The binder covers a patch of strands, loops and helix on a bacterial Asp23/Gls24 family envelope stress response protein, where nonpolar side chains lie among charged groups and accessible backbone.

Target sequence: MTELNLESMALASGVVETIIALAAAEVEGVAAVGSASSSNPFALFASKPSTQGIEVTVNEDEKLDVSVHVDVYYGHVLPDVAANLRAAVSDAVASQVGAEVGSVDVFIDGISFVR

Starting design, a 94-residue minibinder: SMSKKEAAERLTELVQEIIEEKKKKRPDSDRFQVKFQEAVELAAELVDGEMDKVEETVTGMMKILNEAAAEPDPKKAKADGTAKIKELIEKVLQ

In silico complex, binder last:
């Protein structure tokens, strides 16, 4: 039972992280998801988006605690982008994963400038 | 419209507050985002909104904040961050 549950969580976690990354990337003002992953050599050969900078854990209440690291374009209102990110991630988890959200923590690690 | 001296002093204070918030046992991410927004705005005001200087100043501030986040000692993180933001402000106001 424990081994099967770990396998199921690993598969779901990979899908969950992808769902969250795609939802976050669509939020206005988000320049990149997983801003620390720009040097990831695997991304050069991968057929799917990087999910680095997204962490999903199950808390004591059996809900998902999500952490999302993003870069935001200069000129956007950061509290508004963060609120929109929380809403988008929560909606995606509820509707596409079918899990309850415990928390969504947004970390703005960079400000991107369009040239 | 704040003077450059007032903006520099407030930006230094905001950087300290942001570092303190990030080092709390239970950081308030909403408060963090509001303070961070104000800090970015003040950084831009220090350089009169000149975009190349805004980019340099904001990027420098982000580096300072990220280094402070990585420092495990909260007192050292605040002290180092304070010294570095004051140095950055001095540089951009020359």
């Amino acid at each position: 039972m424990t081994e099967l549950n770990l396998e199921s969580m690993a598969l779901a976690s990979g899908v969950v992280e992808t769902i969250i990354a795609l939802a976050a990337a669509e939020v206005e003002g988000v320049a990149a998801v997983g801003s620390a992953s720009s040097s990831n050599p695997f991304a050069l050969f991968a057929s799917k988006p990087s999910t680095q900078g997204i962490e999903v854990t199950v808390n004591e209440d059996e809900k998902l605690d999500v952490s999302v690291h993003v870069d935001v374009y200069y000129g956007h209102v950061l509290p508004d982008v963060a609120a929109n990110l929380r809403a988008a991630v929560s909606d995606a988890v509820a509707s596409q994963v079918g899990a309850e959200v415990g928390s969504v923590d947004v970390f703005i690690d960079g400000i991107s400038f369009v040239r | 419209s704040m003077s450059k001296k007032e903006a520099a002093e407030r930006l230094t204070e905001l950087v300290q507050e942001i570092i303190e918030e990030k080092k709390k046992k239970r950081p308030d991410s909403d408060r963090f985002q509001v303070k961070f927004q104000e800090a970015v705005e003040l950084a831009a005001e220090l350089v009169d909104g000149e975009m190349d200087k805004v980019e340099e100043t904001v990027t420098g501030m982000m580096k300072i904040l990220n280094e402070a986040a990585a420092e495990p000692d909260p007192k050292k993180a605040k002290a180092d961050g304070t010294a570095k933001i004051k140095e950055l402000i001095e540089k951009v106001l020359q």

The binder's second helix lies against target Leu78, Pro79 and Ile108, while its third helix runs past target Tyr74, Ile111 and Phe113. All structures and outcomes here come from computation, with no experiment behind any verdict. Every swap is in the binder, and each mutant is built from and compared with the parent, the best design so far.

What does p.Val58Ile do in the third helix? It is predicted to be tolerated, ranking about level with the parent. Binder Val58 rests against target Ile111 and Phe113, and isoleucine keeps both while reaching target Tyr74. The extra nonpolar contact brings no evident gain, so valine stays.

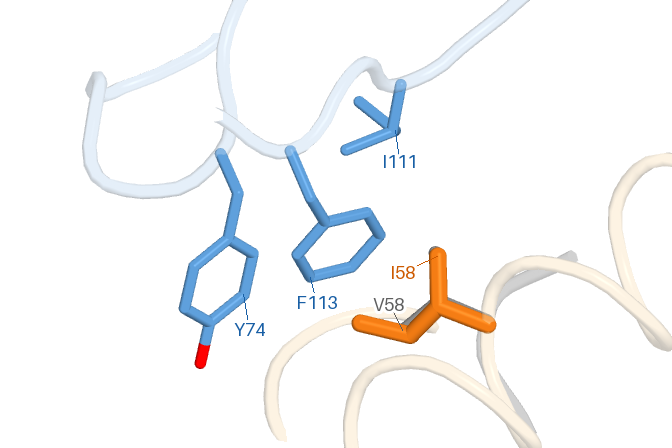
The p.Val58Ile swap, with the old side chain in gray, the new one in orange, and target Tyr74, Ile111 and Phe113 in blue. The close-ups each come from a single predicted structure, whose polar contacts are dashed; some don't hold up in repeat predictions, and the text doesn't count them.

How does p.Met62Ala fare, one turn along? This mutant is a better predicted binder and becomes the parent. Methionine lies across target Asp109, Gly110 and Ile111, whereas alanine only grazes the first two, and binder Gln33 also loses touch with target Ile108. Lost contacts do not explain a gain, but perhaps a small side chain lets the helix settle more comfortably against this strand.

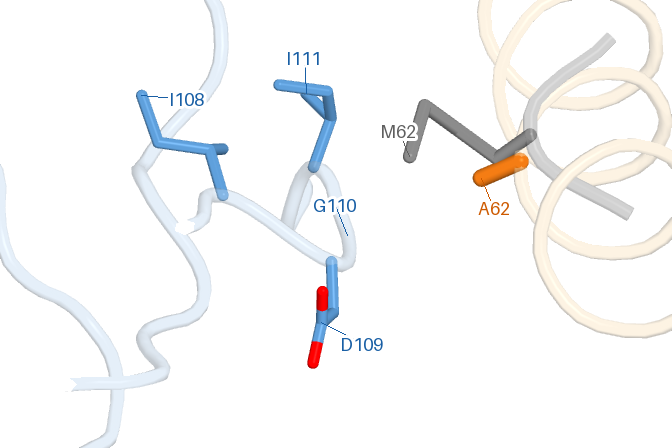
The p.Met62Ala swap beside target Ile108, Asp109, Gly110 and Ile111.

What follows from p.Glu55Ile? The swap is predicted to be severely damaging. Binder Glu55 leans on target Phe113 and forms a salt bridge with target Arg115, which isoleucine cannot do. The mutant cannot be placed reliably on the target, so blaming the missing charge is an inference.

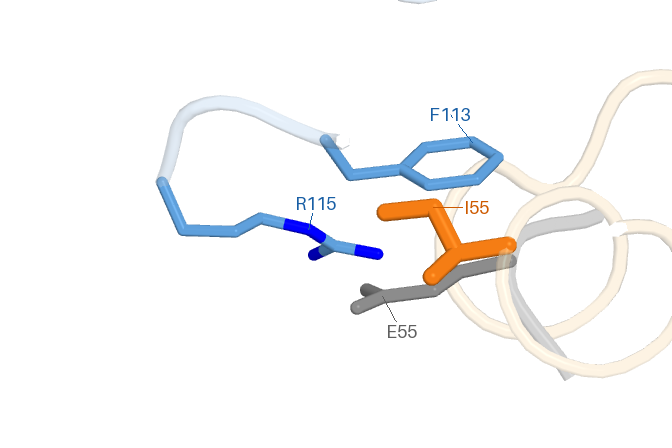
The p.Glu55Ile mutant laid onto the parent's pose, with target Phe113 and Arg115.

And what of p.Glu55Leu? It gives a far poorer predicted binder, again with no dependable placement. Leucine suits a helix better than isoleucine does, so branching near the backbone is unlikely to be the whole trouble. Both swaps remove the acid that pairs with target Arg115.

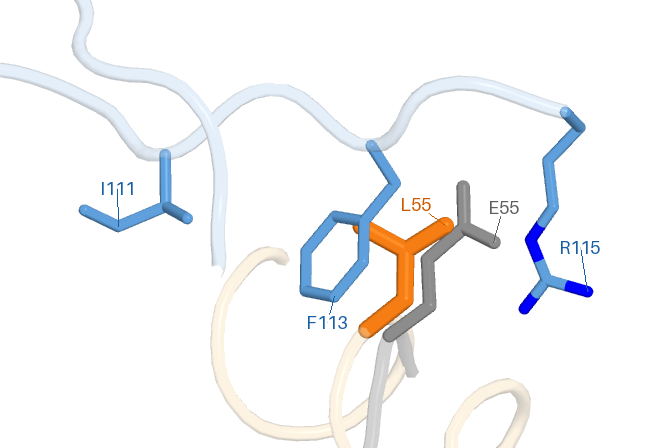
The p.Glu55Leu mutant overlaid on the parent's pose, near target Ile111, Phe113 and Arg115.

How does an aromatic ring, p.Glu55Phe, compare? It too is predicted to be severely damaging. A ring could in principle stack on target Phe113, but no trustworthy arrangement of the complex emerges. With three different nonpolar shapes failing, this position seems to need glutamate's charge or polarity.

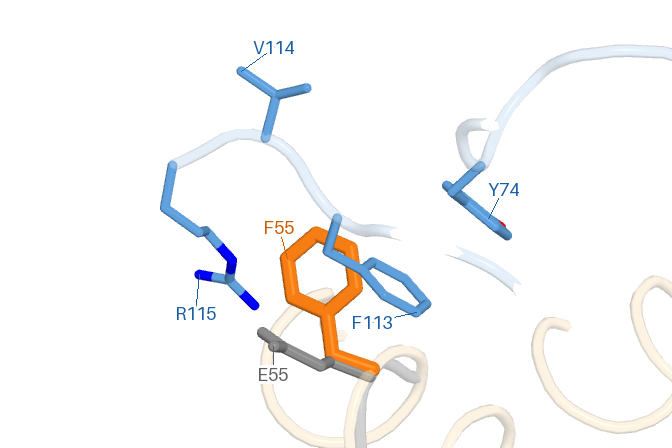
The p.Glu55Phe mutant set on the parent's pose, with target Tyr74, Phe113, Val114 and Arg115.

What happens with p.Asp30Glu + p.Glu55Ile? The result is a far poorer predicted binder. Binder Asp30 forms a salt bridge with target Arg86, and glutamate keeps that charge on a longer arm, but the model is too uncertain to show whether the pairing survives. Since p.Glu55Ile does great harm alone, little can be said of the swap at binder position 30 except that it offers no rescue.

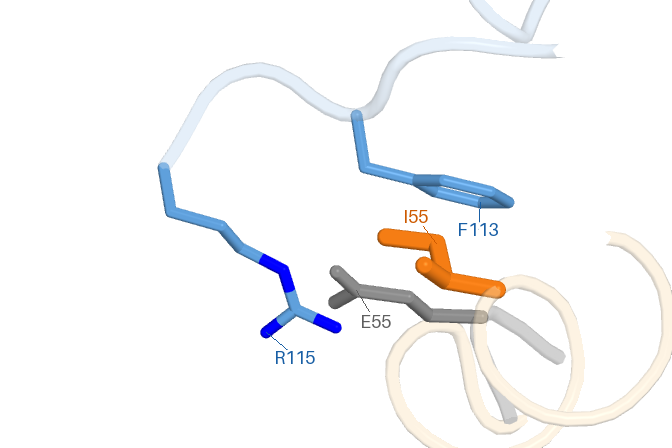
The p.Glu55Ile swap of this mutant, laid onto the parent's pose beside target Phe113 and Arg115.

Where does p.Gln33Trp + p.Met51Trp rank? The pair is predicted to be damaging. Binder Gln33 touches target Pro79 and Ala82 and hydrogen-bonds to the backbone of target Val106; tryptophan gives up that bond and lies against target Leu78, Pro79 and Ile108. Binder Trp51 keeps methionine's contacts with target Tyr74 and Phe113 and adds Val114, but loses a backbone hydrogen bond to target Arg115 while still touching it.

The binder also shifts, parting its Phe36 from target Ile108 and its Val54 from target Phe113, and breaking its Glu55 salt bridge. The bulky rings may force this movement, though neither can be singled out.

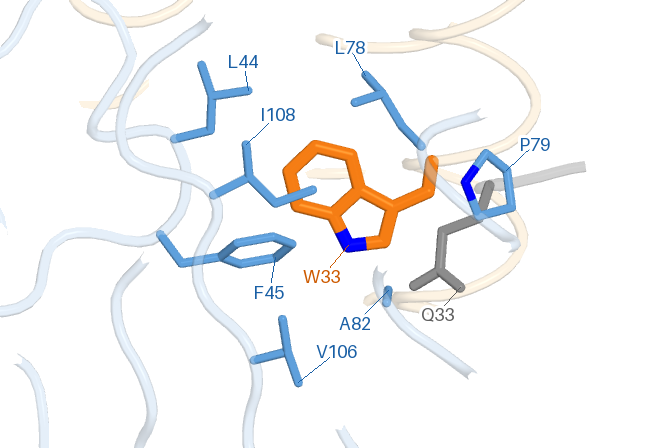
The p.Gln33Trp swap among target Leu44, Phe45, Leu78, Pro79, Ala82, Val106 and Ile108.

What does p.Gln33Met do by itself? It makes a poorer predicted binder. Methionine retains contact with target Pro79 and Ala82 and adds packing against Leu78, Val106 and Ile108, but the hydrogen bond to the target backbone is gone. Broader nonpolar contact apparently cannot make up for a well-placed amide.

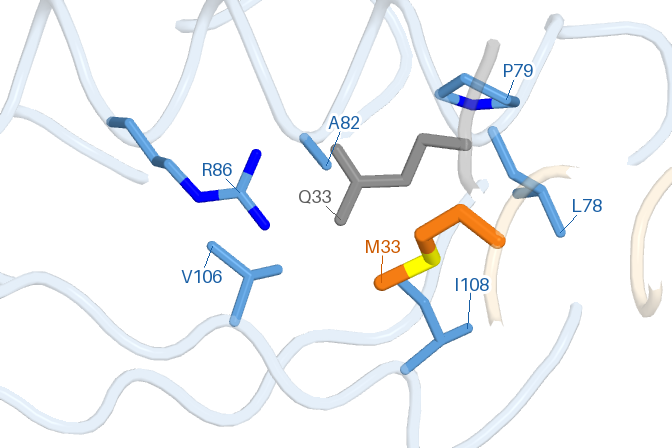
The p.Gln33Met swap with target Leu78, Pro79, Ala82, Arg86, Val106 and Ile108.

How does the design respond to p.Thr59Tyr? The swap is predicted to be damaging. Binder Thr59 just brushes target Phe113, while tyrosine reaches out to target Pro41. Meanwhile the salt bridge from binder Glu55 to target Arg115 disappears, suggesting that the new contact comes at a neighbor's expense.

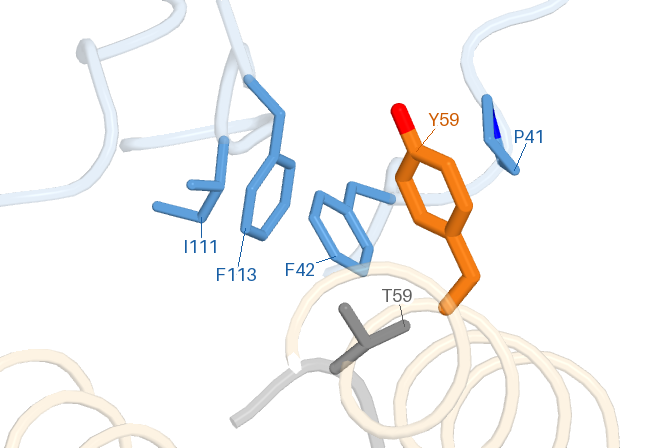
The p.Thr59Tyr swap near target Pro41, Phe42, Ile111 and Phe113.

What comes of p.Val54Phe + p.Glu55Gln? A far poorer predicted binder results, with no reliable position on the target. In the parent, Val54 nestles against target Tyr74 and Phe113, and Glu55 pairs with target Arg115. Glutamine is close to glutamate in shape but neutral, which fits a need for charge, although the accompanying phenylalanine prevents a clean conclusion.

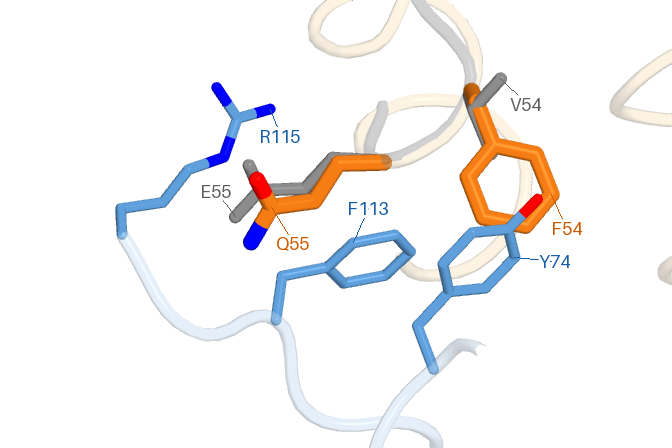
The p.Val54Phe + p.Glu55Gln mutant laid onto the parent's pose, with target Tyr74, Phe113 and Arg115.

How does the single swap p.Val54Tyr turn out? It is predicted to be tolerated, with no clear change, so the parent stands. Tyrosine keeps contact with target Phe113 but not target Tyr74, which also loses binder Val40 and Met51, while binder Gln33 regains target Ile108. A ring can evidently fit here, which points suspicion in the previous mutant toward p.Glu55Gln without settling it.

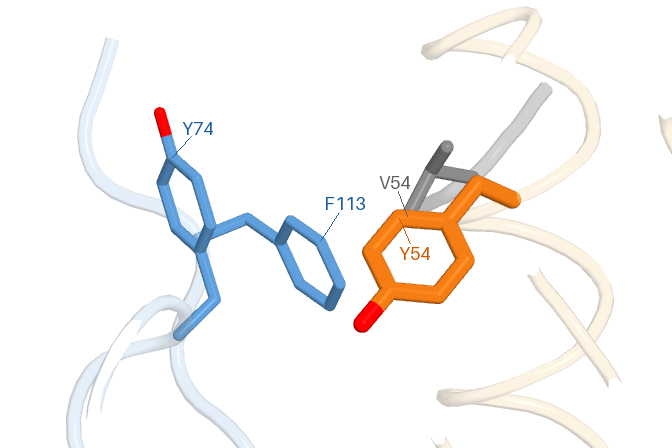
The p.Val54Tyr swap beside target Tyr74 and Phe113.

What is the effect of p.Asp52Gln? The mutant is about as good a predicted binder as the parent and is not carried forward. Binder Asp52 forms its own salt bridge with target Arg115, whereas glutamine makes no lasting contact with the target. Two acids can thus share an arginine without mattering equally, and this one appears dispensable while binder Glu55 is present.

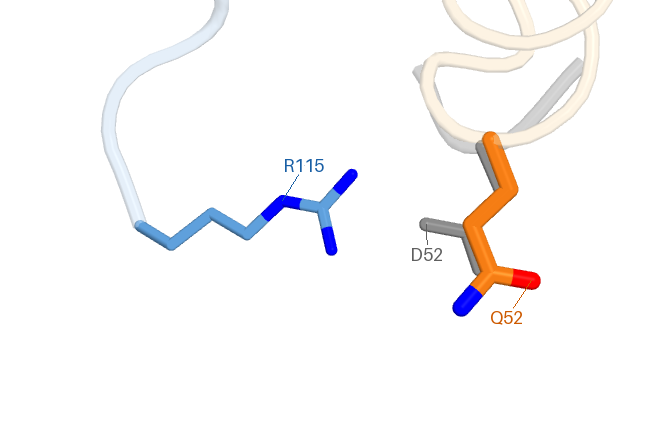
The p.Asp52Gln swap and target Arg115.

Where does p.Gln33Phe leave the design? It is predicted to be severely damaging. Like methionine, phenylalanine presses against target Leu78, Pro79, Ala82, Val106 and Ile108 and cannot make glutamine's backbone hydrogen bond. The contacts do not show why it fares worse than methionine, though a rigid ring may be harder to accommodate than a flexible chain.

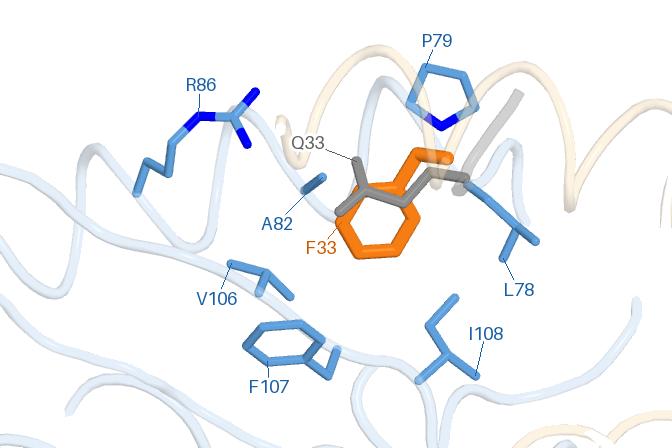
The p.Gln33Phe swap among target Leu78, Pro79, Ala82, Val106, Phe107 and Ile108.

What about p.Phe32Ile, next door? This swap is predicted to be advantageous and joins p.Met62Ala in the parent. Binder Phe32 rests on target Ile108, while isoleucine has no persistent contact with the target. The contacts leave the gain unexplained; removing the ring may give neighboring side chains more room.

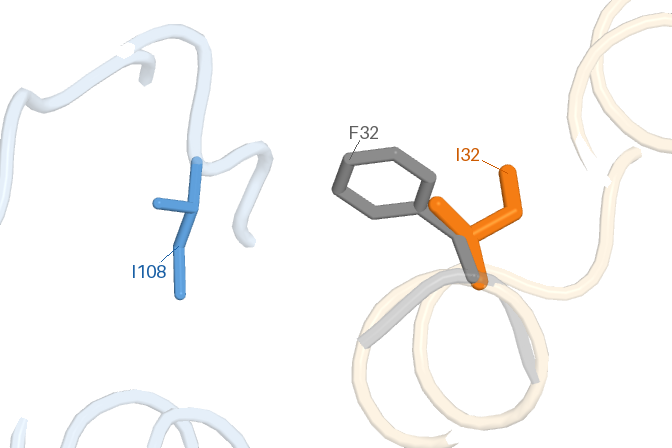
The p.Phe32Ile swap next to target Ile108.

How does p.Asn66Lys fare? It is predicted to be tolerated but brings no advantage, so asparagine stays. Binder Asn66 hydrogen-bonds to the backbone of target Asp109, and lysine finds no stable partner despite the nearby acid. This backbone bond seems to matter less than the one from binder position 33.

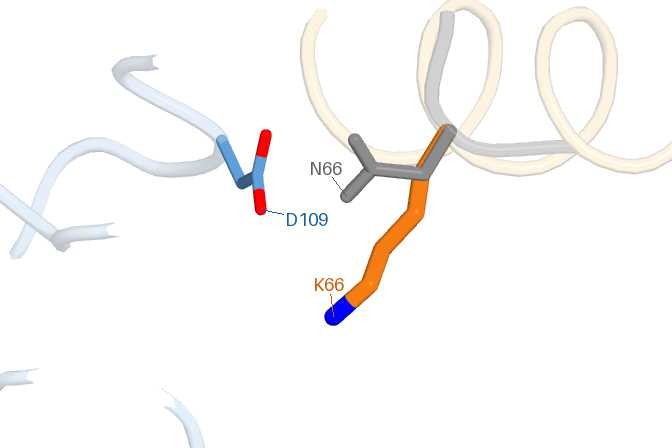
The p.Asn66Lys swap near target Asp109.

What does p.Gln33Asn + p.Phe36Leu produce? It yields a better predicted binder, and both swaps pass into the parent. Asparagine preserves the hydrogen bond to the backbone of target Val106 on a shorter arm, and touches target Ile108 instead of Ala82. Leucine keeps phenylalanine's contacts with target Leu78 and Ile108 but lets go of Ile111.

Binder Ser29 now meets target Asp105 and hydrogen-bonds to it. The smaller side chains may let the second helix draw closer to the strand, but neither swap can be credited alone.

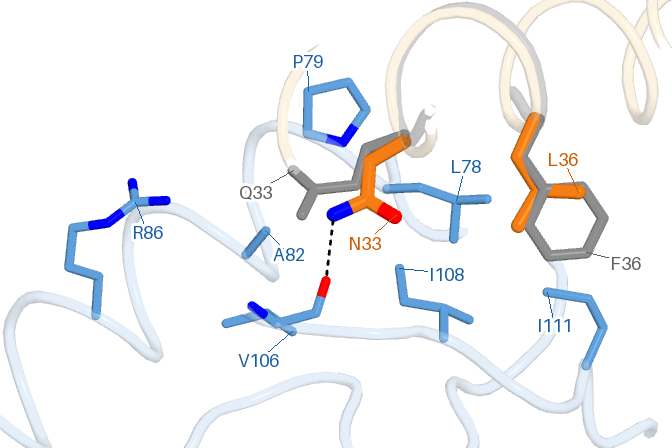
The p.Gln33Asn + p.Phe36Leu swaps with target Leu78, Pro79, Ala82, Val106, Ile108 and Ile111.

How does p.Gln37Ile + p.Ala62His compare? The combination is predicted to be severely damaging. Isoleucine still touches target Leu78 and Pro79 but loses glutamine's contact with Val77 and its hydrogen bond to the Leu78 backbone. Histidine lies across target Asp109, Gly110 and Ile111, much as methionine does in the starting design.

Binder Ile32 picks up target Phe107, while binder Val34 and Leu36 part from target Pro79 and Leu78, respectively. The lost bond and the restored bulk are both plausible causes, and this mutant cannot separate them.

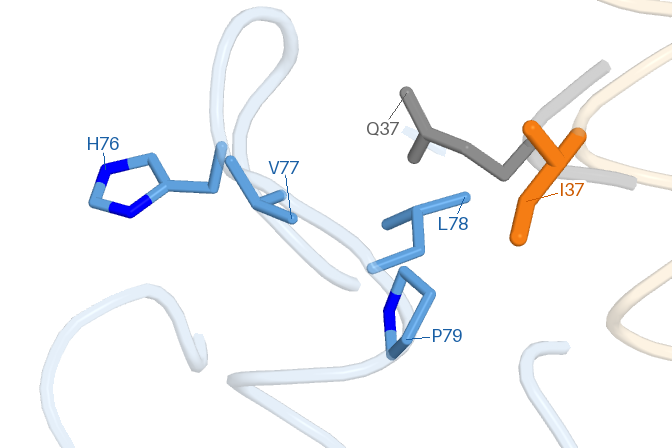
The p.Gln37Ile swap beside target His76, Val77, Leu78 and Pro79.

The best design overall carries p.Phe32Ile + p.Gln33Asn + p.Phe36Leu + p.Met62Ala. It is a far better predicted binder than the start, and its interface is modelled with confidence.

Final sequence: SMSKKEAAERLTELVQEIIEEKKKKRPDSDRINVKLQEAVELAAELVDGEMDKVEETVTGMAKILNEAAAEPDPKKAKADGTAKIKELIEKVLQ

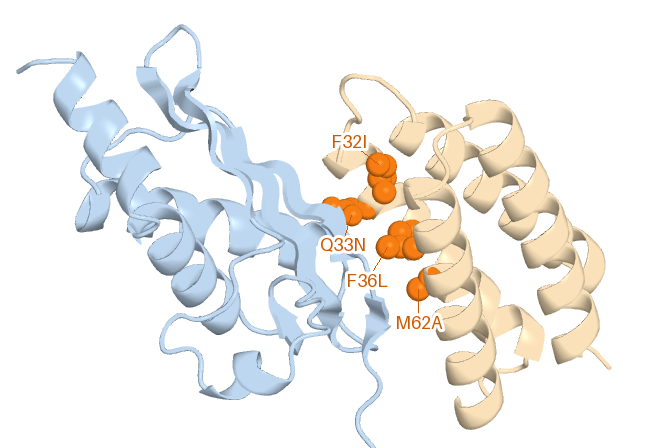
The whole final complex, with the target in pale blue, the binder in pale orange and the side chains that differ from the start as orange spheres.

Against this target, the predictions favor amides that reach its backbone, surrounded by modestly sized nonpolar side chains. On the binder's second helix, Asn33 bonds to target Val106 and Gln37 to target Leu78, with firmer evidence for the first bond because position 37 changes only in a double mutant. Binder Val34 and Leu36 cover the patch formed by target Leu78, Pro79 and Ile108, while binder Ser29 and Asp30 supply polar partners for target Asp105 and Arg86.

Binder Val40, Met51, Val54 and Val58 together pack against target Tyr74, Ile111 and Phe113, and enlarging binder position 54 or 58 gains nothing. The predictions strongly favor glutamate at binder position 55, although the final model shows it only against target Phe113, so the Arg115 salt bridge may not be the whole reason. Binder positions 52 and 66 appear more forgiving.

The predictions also prefer alanine to methionine at binder position 62 and isoleucine to phenylalanine at 32, even though both touch the target less. In the binder, they argue against nonpolar residues at 33 or 55, tyrosine at 59, and added bulk that buys contact at the cost of a well-placed polar bond.